A tryptophan stands out at this site on L-dopachrome isomerase, at the end of a loop that also presents a proline, a glycine and several charged side chains. The binder was a nanobody, and each variant was built on and compared with the template, meaning the best design so far. All structures and effects on binding were computed, and none was measured.

Target sequence: MPFINSTVTVKLDKEKESTLKVELGKIIELLPGKSEDWLMVGFKDNYPLYFKGEKKDKAAFIEVKIFGSADKASKNKLVSAISSLMENELSIPKDCIYITVDEVSNWAWNGSLF

Starting nanobody: QVQLQESGGGLVQAGGSLRLSCAASGFTSDKNSGGWYRQAPGKEREFVAWISYSGGTNYADSVKGRFTISRDNAKNTVYLQMNSLKPEDTAVYYCARVDYSGPIQYFYWGQGTQVTVSS

In silico complex, binder last:
């Protein structure tokens, strides 16, 4: 059960959203035991982001949540792939991309915790 | 009950090859992912290779180009072909498998298979 939410300063049209969704579905499988079949993807575009008190023209904050855990090497490959995706598709420099990977032990679905 | 049967380890000279197998039974899903982790004495268990739910493969940098992971879904078996083996590949290799029968994807671990590469 993974969730990837991408908050970006740039506008995403429907074509760009679809491209990112497809690629994020491939990327999540870099984590052993994760698949697109249980992936939720969200986007917040045209979002004002400030860093060091300054509004950023091109920046991103990506939140990855997974139920359970994954090894650090696989998580590092995941964040590298997400960073490259955002740079290649949205022209956001990698040094303006922040990613968190949260390993969540309390995950609920269908009205109950796992 | 899920059961894993591992085979294919042993002693080999540097430059040699081994093929590890991990057959699973008791899964309720017909789709399988799996892979290997390894642990040398006094070291942490480390990722080696994984074949994903959709069939994509991923490797640790230290084995990329030398090891190949594959699967046979009909036999519910995952294979690790290990070529150009080095003494630093010496470890216990643990098969890990995942059953996708529900919303929770639990890992199942094999008992471990010793691989020893002599110089």

In the starting model, the binder's CDR3 lay against target Pro32, Gly33, Trp38, Trp109 and Phe114. CDR2 reached target Glu29, Pro32, Ser35 and Lys77, while the framework touched Pro32 and Asp71.

## Ser33Arg

With Ser33Arg in CDR1, the binder was predicted to fall far short of the template. Binder Ser33 had only grazed target Gly33, and the arginine variant could not be placed reliably on the target. A long, charged side chain may not have had room so close to the target's loop.

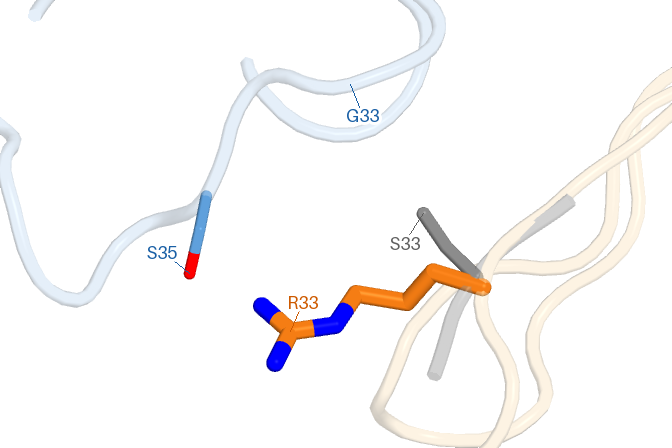
Ser33Arg near target Gly33 and Ser35, with the old side chain in gray, the new one in orange and target residues in blue. These views use one predicted model apiece and draw its polar contacts as dashes; a bond that most other predictions lack is treated as absent in the text.

## Val98Ile

The Val98Ile change in CDR3 seemed to hurt predicted binding badly. Val98 had rested against target Gly33, whereas the variant had no dependable binding mode. Glycine lets a partner come right up to the backbone, so even one added carbon on a branched side chain could have upset the fit.

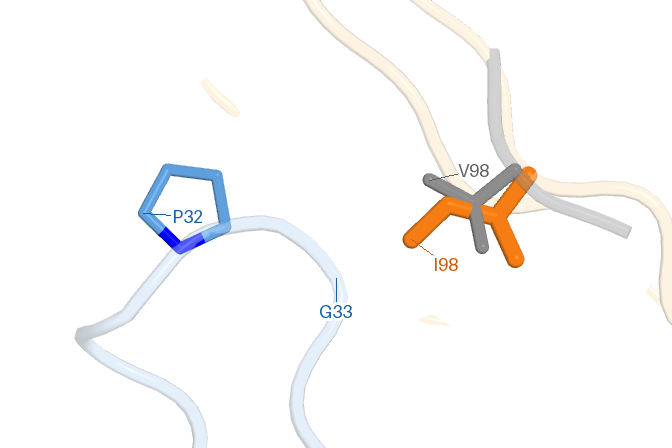
Val98Ile laid onto the template's pose, beside target Pro32 and Gly33.

## Ser54Lys

With Ser54Lys in CDR2, predicted affinity for the target rose. Serine had hydrogen-bonded to target Glu29, and lysine formed salt bridges with both Glu29 and Asp37. Its reach and positive charge plausibly suited this acidic patch.

Elsewhere, binder Asn58 gained a hydrogen bond to the Glu29 backbone, and binder Tyr100 gained contacts with target Lys34 and Trp38. Binder Tyr37 left target Asp71, and binder Ser52 lost its hydrogen bond to Glu29. This variant became the template.

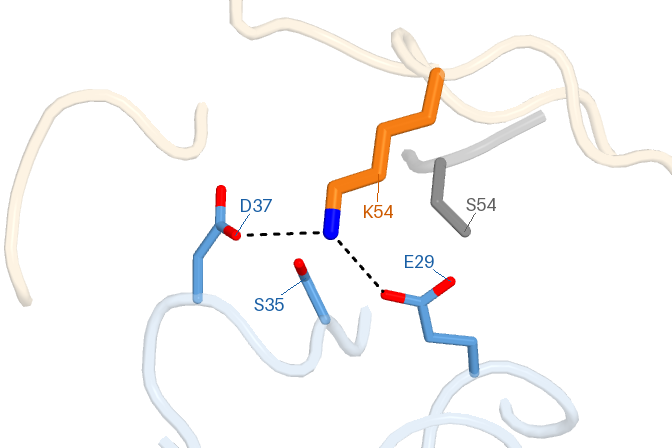
Ser54Lys with target Glu29, Ser35 and Asp37.

## Gln105Tyr

Carrying Gln105Tyr in CDR3, the binder was expected to underperform the template by a wide margin. Glutamine had hydrogen-bonded to the backbone of target Met1 and leaned on target Trp38. No convincing complex emerged with tyrosine, perhaps because a stiff ring could not follow the path of a slender polar side chain.

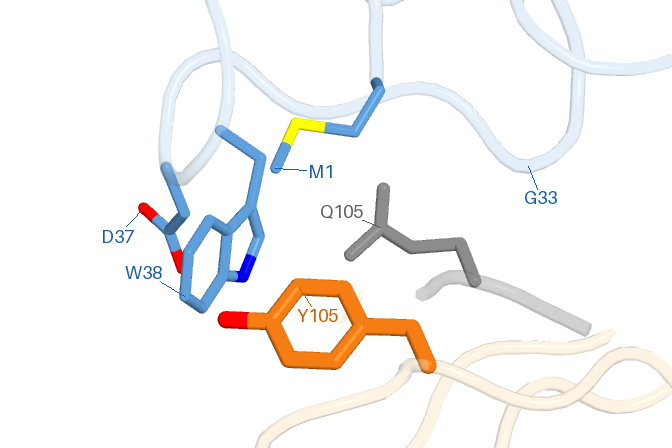
Gln105Tyr superposed on the template's pose, with target Met1, Gly33, Asp37 and Trp38.

## Pro103Gly

The Pro103Gly mutation in CDR3 appeared to do severe harm to modelled binding. The proline ring had nestled against target Trp38, Trp109 and Phe114, and without it the binder's placement became uncertain. Glycine removes that nonpolar surface and also frees the backbone, and either effect could have contributed.

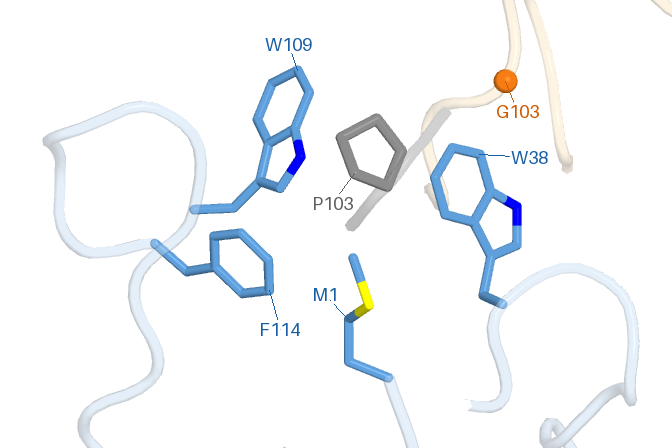
Pro103Gly laid onto the template's pose, near target Met1, Trp38, Trp109 and Phe114.

## Tyr59Phe

With Tyr59Phe in CDR2, predicted affinity stayed about where it was. Both residues hydrogen-bonded to target Lys77 through their backbone, which probably explains why the tyrosine hydroxyl was dispensable. The mutation was not carried forward.

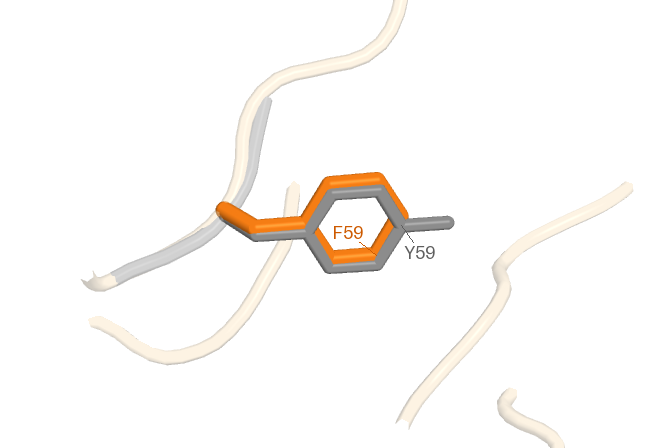
Tyr59Phe, with no target residue close enough to be drawn.

## Gln105Glu

Once Gln105Glu was included in CDR3, the binder was predicted to outbind the template. Glutamate kept the hydrogen bond to the target's Met1 backbone and the contact with Trp38. It added a salt bridge to target Lys34 and packed against both that lysine and target Phe67. The likely advantage was a complementary charge on a side chain of almost unchanged shape.

Binder Val98 shifted from target Gly33 to Trp38, binder Tyr100 exchanged packing against Lys34 for packing against Trp38, and binder Lys54 lost its bridge to target Asp37. The template now carried Ser54Lys/Gln105Glu.

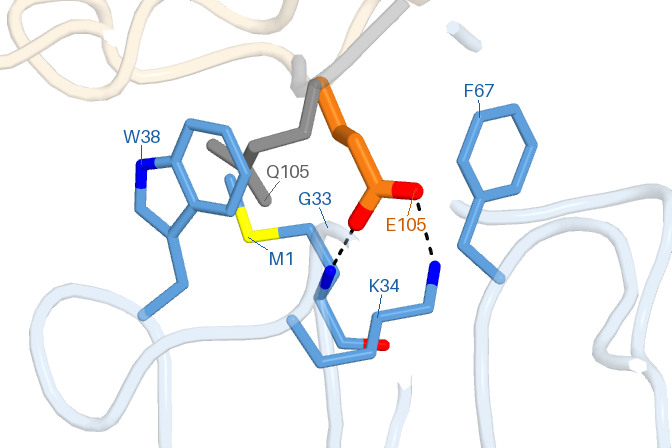
Gln105Glu among target Met1, Gly33, Lys34, Trp38 and Phe67.

## Tyr53Thr

The Tyr53Thr change in CDR2 seemed to weaken computed binding. Tyrosine had hydrogen-bonded to target Asp37, while threonine, presumably too short, made no lasting contact with the target. The effect extended to CDR3, where Val98, Gly102 and Glu105 lost interactions with target Trp38, although Ile104 picked up target Met1.

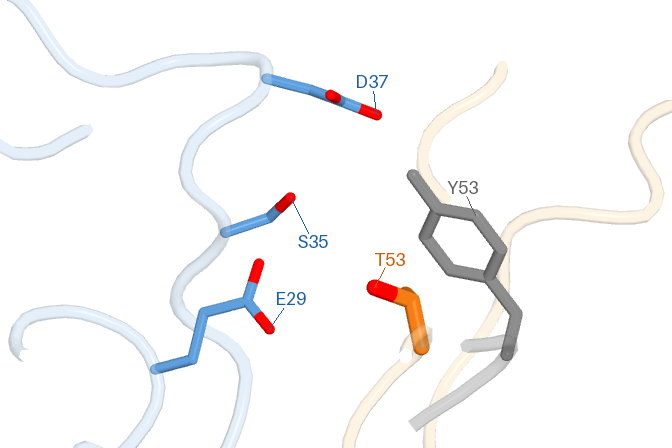
Tyr53Thr beside target Glu29, Ser35 and Asp37.

## Pro103Trp

With Pro103Trp in CDR3, modelled affinity fell. Proline touched target Trp109 in this template, and the much larger tryptophan found no additional partner. Target Trp38 gained contact with binder Lys31 and Tyr53 but lost it with Val98 and Glu105, and binder Tyr100 stopped packing against target Gly33. Together with the glycine result, this suggested that proline's compact, constrained ring helped to set the shape of CDR3.

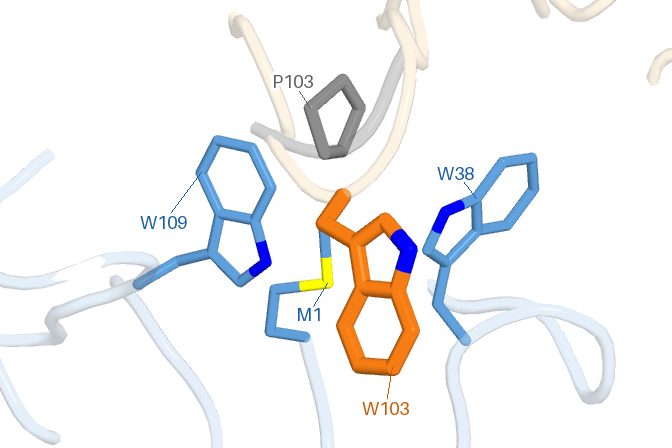
Pro103Trp with target Met1, Trp38 and Trp109.

## Val98Leu

A binder that included Val98Leu in CDR3 was predicted to underperform the template. Valine had been in contact with target Trp38, and leucine met Gly33 instead. Binder Tyr100 lost its packing against target Gly33 and Ser35, and the backbone of binder Gly102 lost its hydrogen bond to Trp38. New contacts from binder Lys54 and Pro103 apparently did not make up for this disturbance along the target's loop.

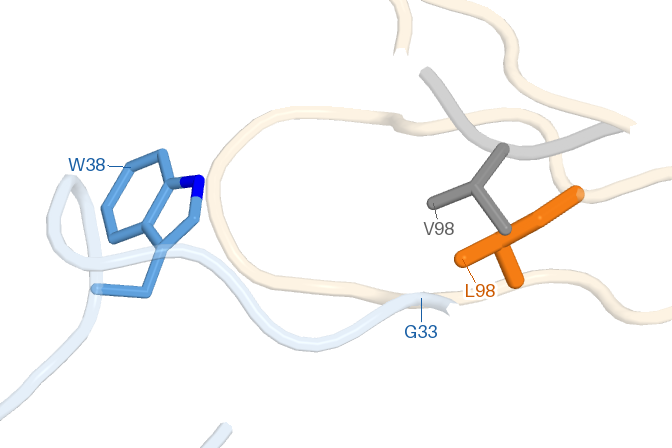
Val98Leu near target Gly33 and Trp38.

## Val98Trp

The Val98Trp mutation also seemed to hurt predicted binding. The new ring lay on target Pro32 and Gly33, giving up valine's contact with Trp38. Binder Trp50 gained contacts with target Glu29 and Leu31, but binder Lys54 lost its salt bridge to Glu29, and binder Gly102 and Glu105 lost interactions with Trp38.

All three larger residues had fared worse than valine, which pointed to a need for its particular shape. Bulk alone did not set the penalty, since isoleucine had cost the most, albeit on an earlier template.

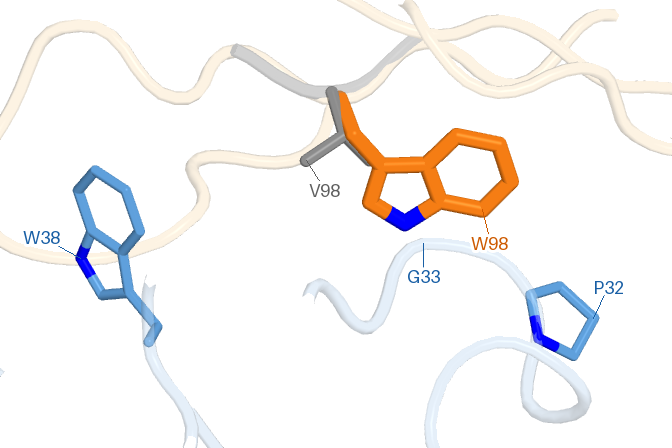
Val98Trp with target Pro32, Gly33 and Trp38.

## Glu105Thr

With Glu105Thr in CDR3, computed affinity dropped steeply. Glutamate had linked the target's Met1 backbone, Lys34, Trp38 and Phe67, and the threonine variant gave no trustworthy pose. Lost charge was unlikely to be the whole cause, because neutral glutamine had supported a complex. The position seemed to need a long, flexible side chain with a polar tip, which neither threonine nor tyrosine provides.

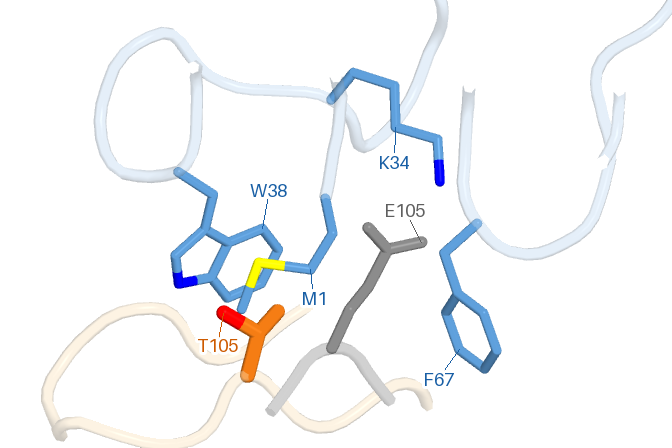
Glu105Thr superposed on the template's pose, with target Met1, Lys34, Trp38 and Phe67.

## Tyr106Arg

With Tyr106Arg included in CDR3, the binder was expected to outbind the template. Neither residue made a persistent contact with the target, and the only addition was packing between binder Tyr53 and target Asp37. An indirect effect on loop shape or overall charge was possible, but the contacts did not establish a cause. The template became Ser54Lys/Gln105Glu/Tyr106Arg.

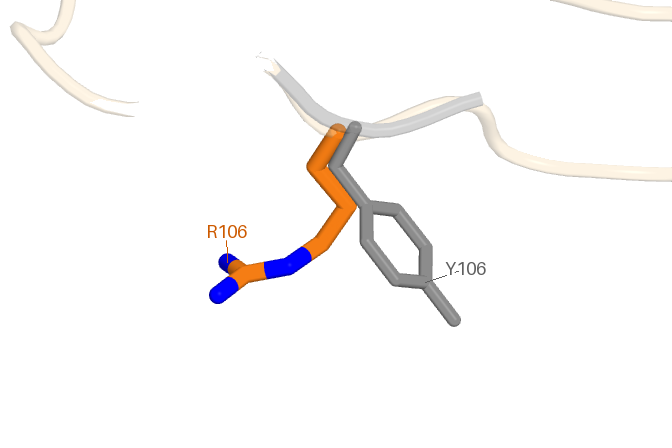
Tyr106Arg, with no target residue near enough to show.

## Lys54Ser

The Lys54Ser reversion in CDR2 appeared to weaken modelled binding. The salt bridge to target Glu29 gave way to a hydrogen bond, and the starting contacts of binder Tyr37 with target Asp71 and binder Ser52 with Glu29 returned. Binder Asp61 lost its salt bridge to target Lys77, and binder Val98 and Tyr100 lost some packing against the target's loop. Lysine had now been favored over serine in two different backgrounds.

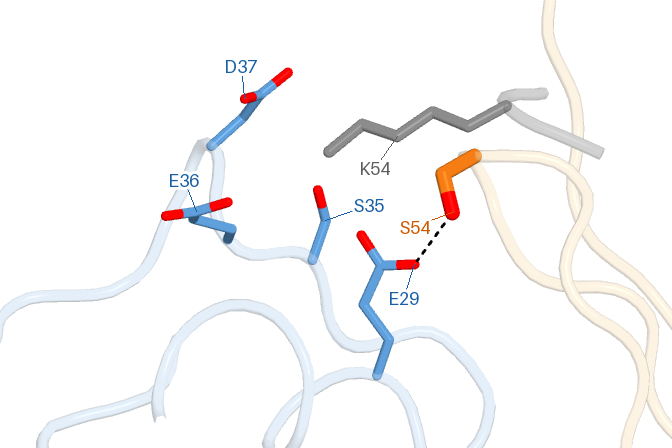
Lys54Ser beside target Glu29, Ser35, Glu36 and Asp37.

## Tyr100Trp

With Tyr100Trp in CDR3, predicted affinity declined. Tyrosine had hydrogen-bonded to the backbone of target Gly33 and stretched along Gly33, Ser35, Asp37 and Trp38. Tryptophan retained only the Trp38 contact, and binder Val98 and Gly102 lost theirs with that residue. A wider ring lacking the hydroxyl was probably a poorer match for the loop's contour and exposed backbone.

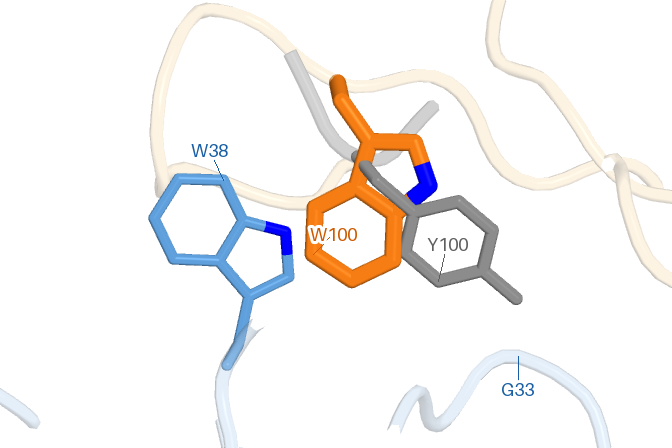
Tyr100Trp near target Gly33 and Trp38, with the template laid onto the variant's pose.

## Trp50Pro

As long as it carried Trp50Pro in CDR2, the binder was predicted to trail far behind the template. Tryptophan had covered target Pro32 and Gly33, a compact surface well suited to an aromatic face. The proline variant could not be positioned with confidence. Besides removing that face, proline may have distorted the binder's strand, as it has no backbone NH to donate.

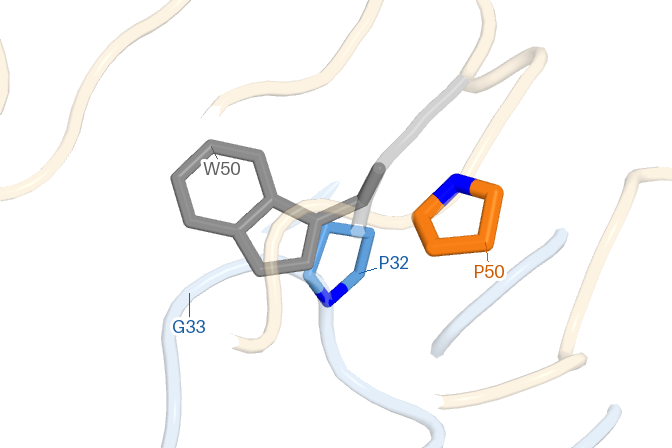
Trp50Pro with target Pro32 and Gly33.

## Lys54Arg

The Lys54Arg change in CDR2 seemed to hurt predicted binding greatly. Yet arginine kept the salt bridge to target Glu29 and added one to Asp37. The losses lay elsewhere, as binder Tyr53 no longer packed against Asp37, nor binder Val98 and Tyr100 against target Trp38. The broader charged group may have displaced neighboring contacts, though these changes did not fully explain so large a drop.

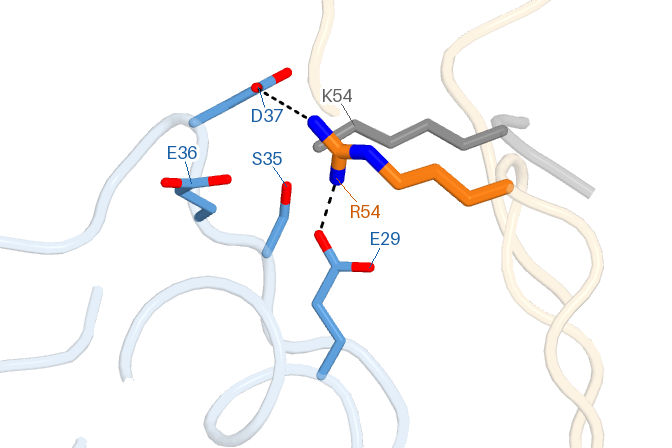
Lys54Arg near target Glu29, Ser35, Glu36 and Asp37.

## Ile104Trp

With Ile104Trp in CDR3, modelled affinity fell sharply. Tryptophan preserved isoleucine's contact with target Phe114 and also reached Phe67. However, binder Val98 moved from target Trp38 to Gly33, binder Gly102 lost its backbone hydrogen bond to Trp38, and binder Tyr53 lost its packing against target Asp37. Making room for the ring may have unseated the binder from the target's loop.

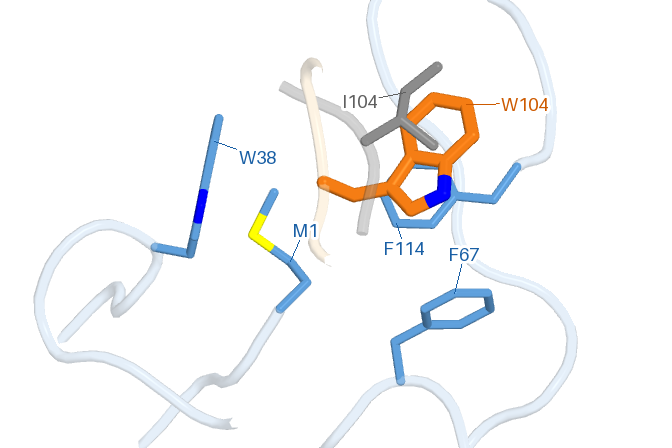
Ile104Trp among target Met1, Trp38, Phe67 and Phe114.

## Lys54Thr

Carrying Lys54Thr in CDR2, the binder was expected to underperform the template. Threonine lost the salt bridge to target Glu29 and found no stable partner, probably for want of both length and charge. Binder Lys31 formed a salt bridge with target Asp37, among other gains, but binder Val98 and Gly102 again parted from target Trp38.

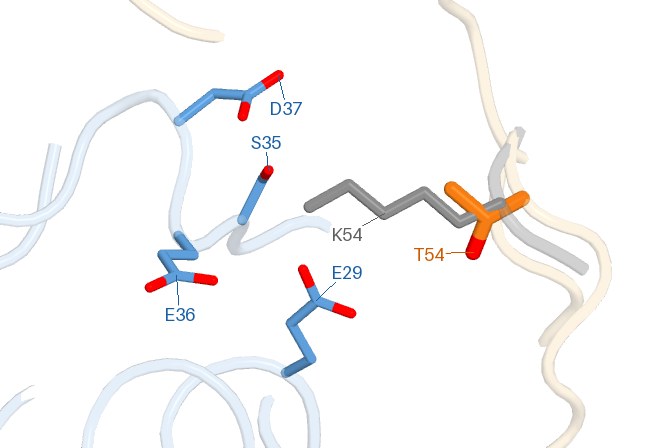
Lys54Thr with target Glu29, Ser35, Glu36 and Asp37.

## What the predictions favored

The best design was Ser54Lys/Gln105Glu/Tyr106Arg. Its predicted binding was far better than that of the starting nanobody, and its interface was modelled with moderate confidence.

Final nanobody: QVQLQESGGGLVQAGGSLRLSCAASGFTSDKNSGGWYRQAPGKEREFVAWISYKGGTNYADSVKGRFTISRDNAKNTVYLQMNSLKPEDTAVYYCARVDYSGPIERFYWGQGTQVTVSS

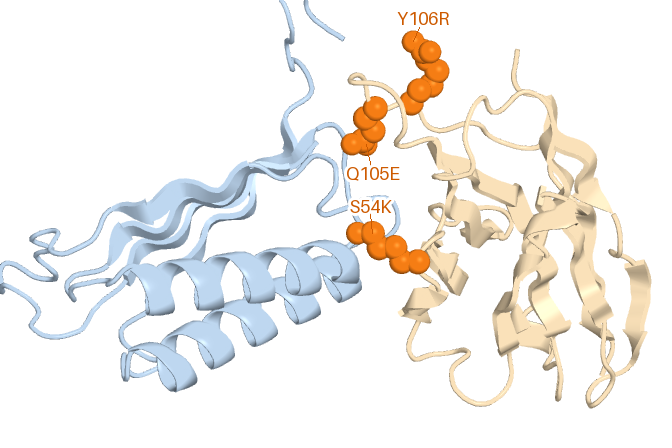
The final complex, with the target in pale blue, the binder in pale orange and the Ser54Lys/Gln105Glu/Tyr106Arg side chains as orange spheres.

The predictions favored complementary charges on side chains of a particular shape: lysine at binder position 54 facing target Glu29, and glutamate at 105 reaching target Lys34 and the Met1 backbone. Arginine was preferred to tyrosine at binder position 106, without a steady contact to explain why.

Along the target's loop from Pro32 to Trp38, they favored the broad aromatic face of binder Trp50, hydrogen-bonding tyrosines at 53 and 100, and a compact valine at 98. Against target Trp109 and Phe114, the modest nonpolar side chains of binder Pro103 and Ile104 were preferred. The hydroxyl of binder Tyr59 made little difference.

The binder changes to avoid were arginine at 33 or 54, short polar residues at 53, 54 or 105, proline at 50, glycine at 103, and extra bulk at 98, 100, 103, 104 or 105. Many of the poorer variants gained a contact somewhere while loosening the hold of CDR3 on target Trp38, so the predictions favored keeping that arrangement intact.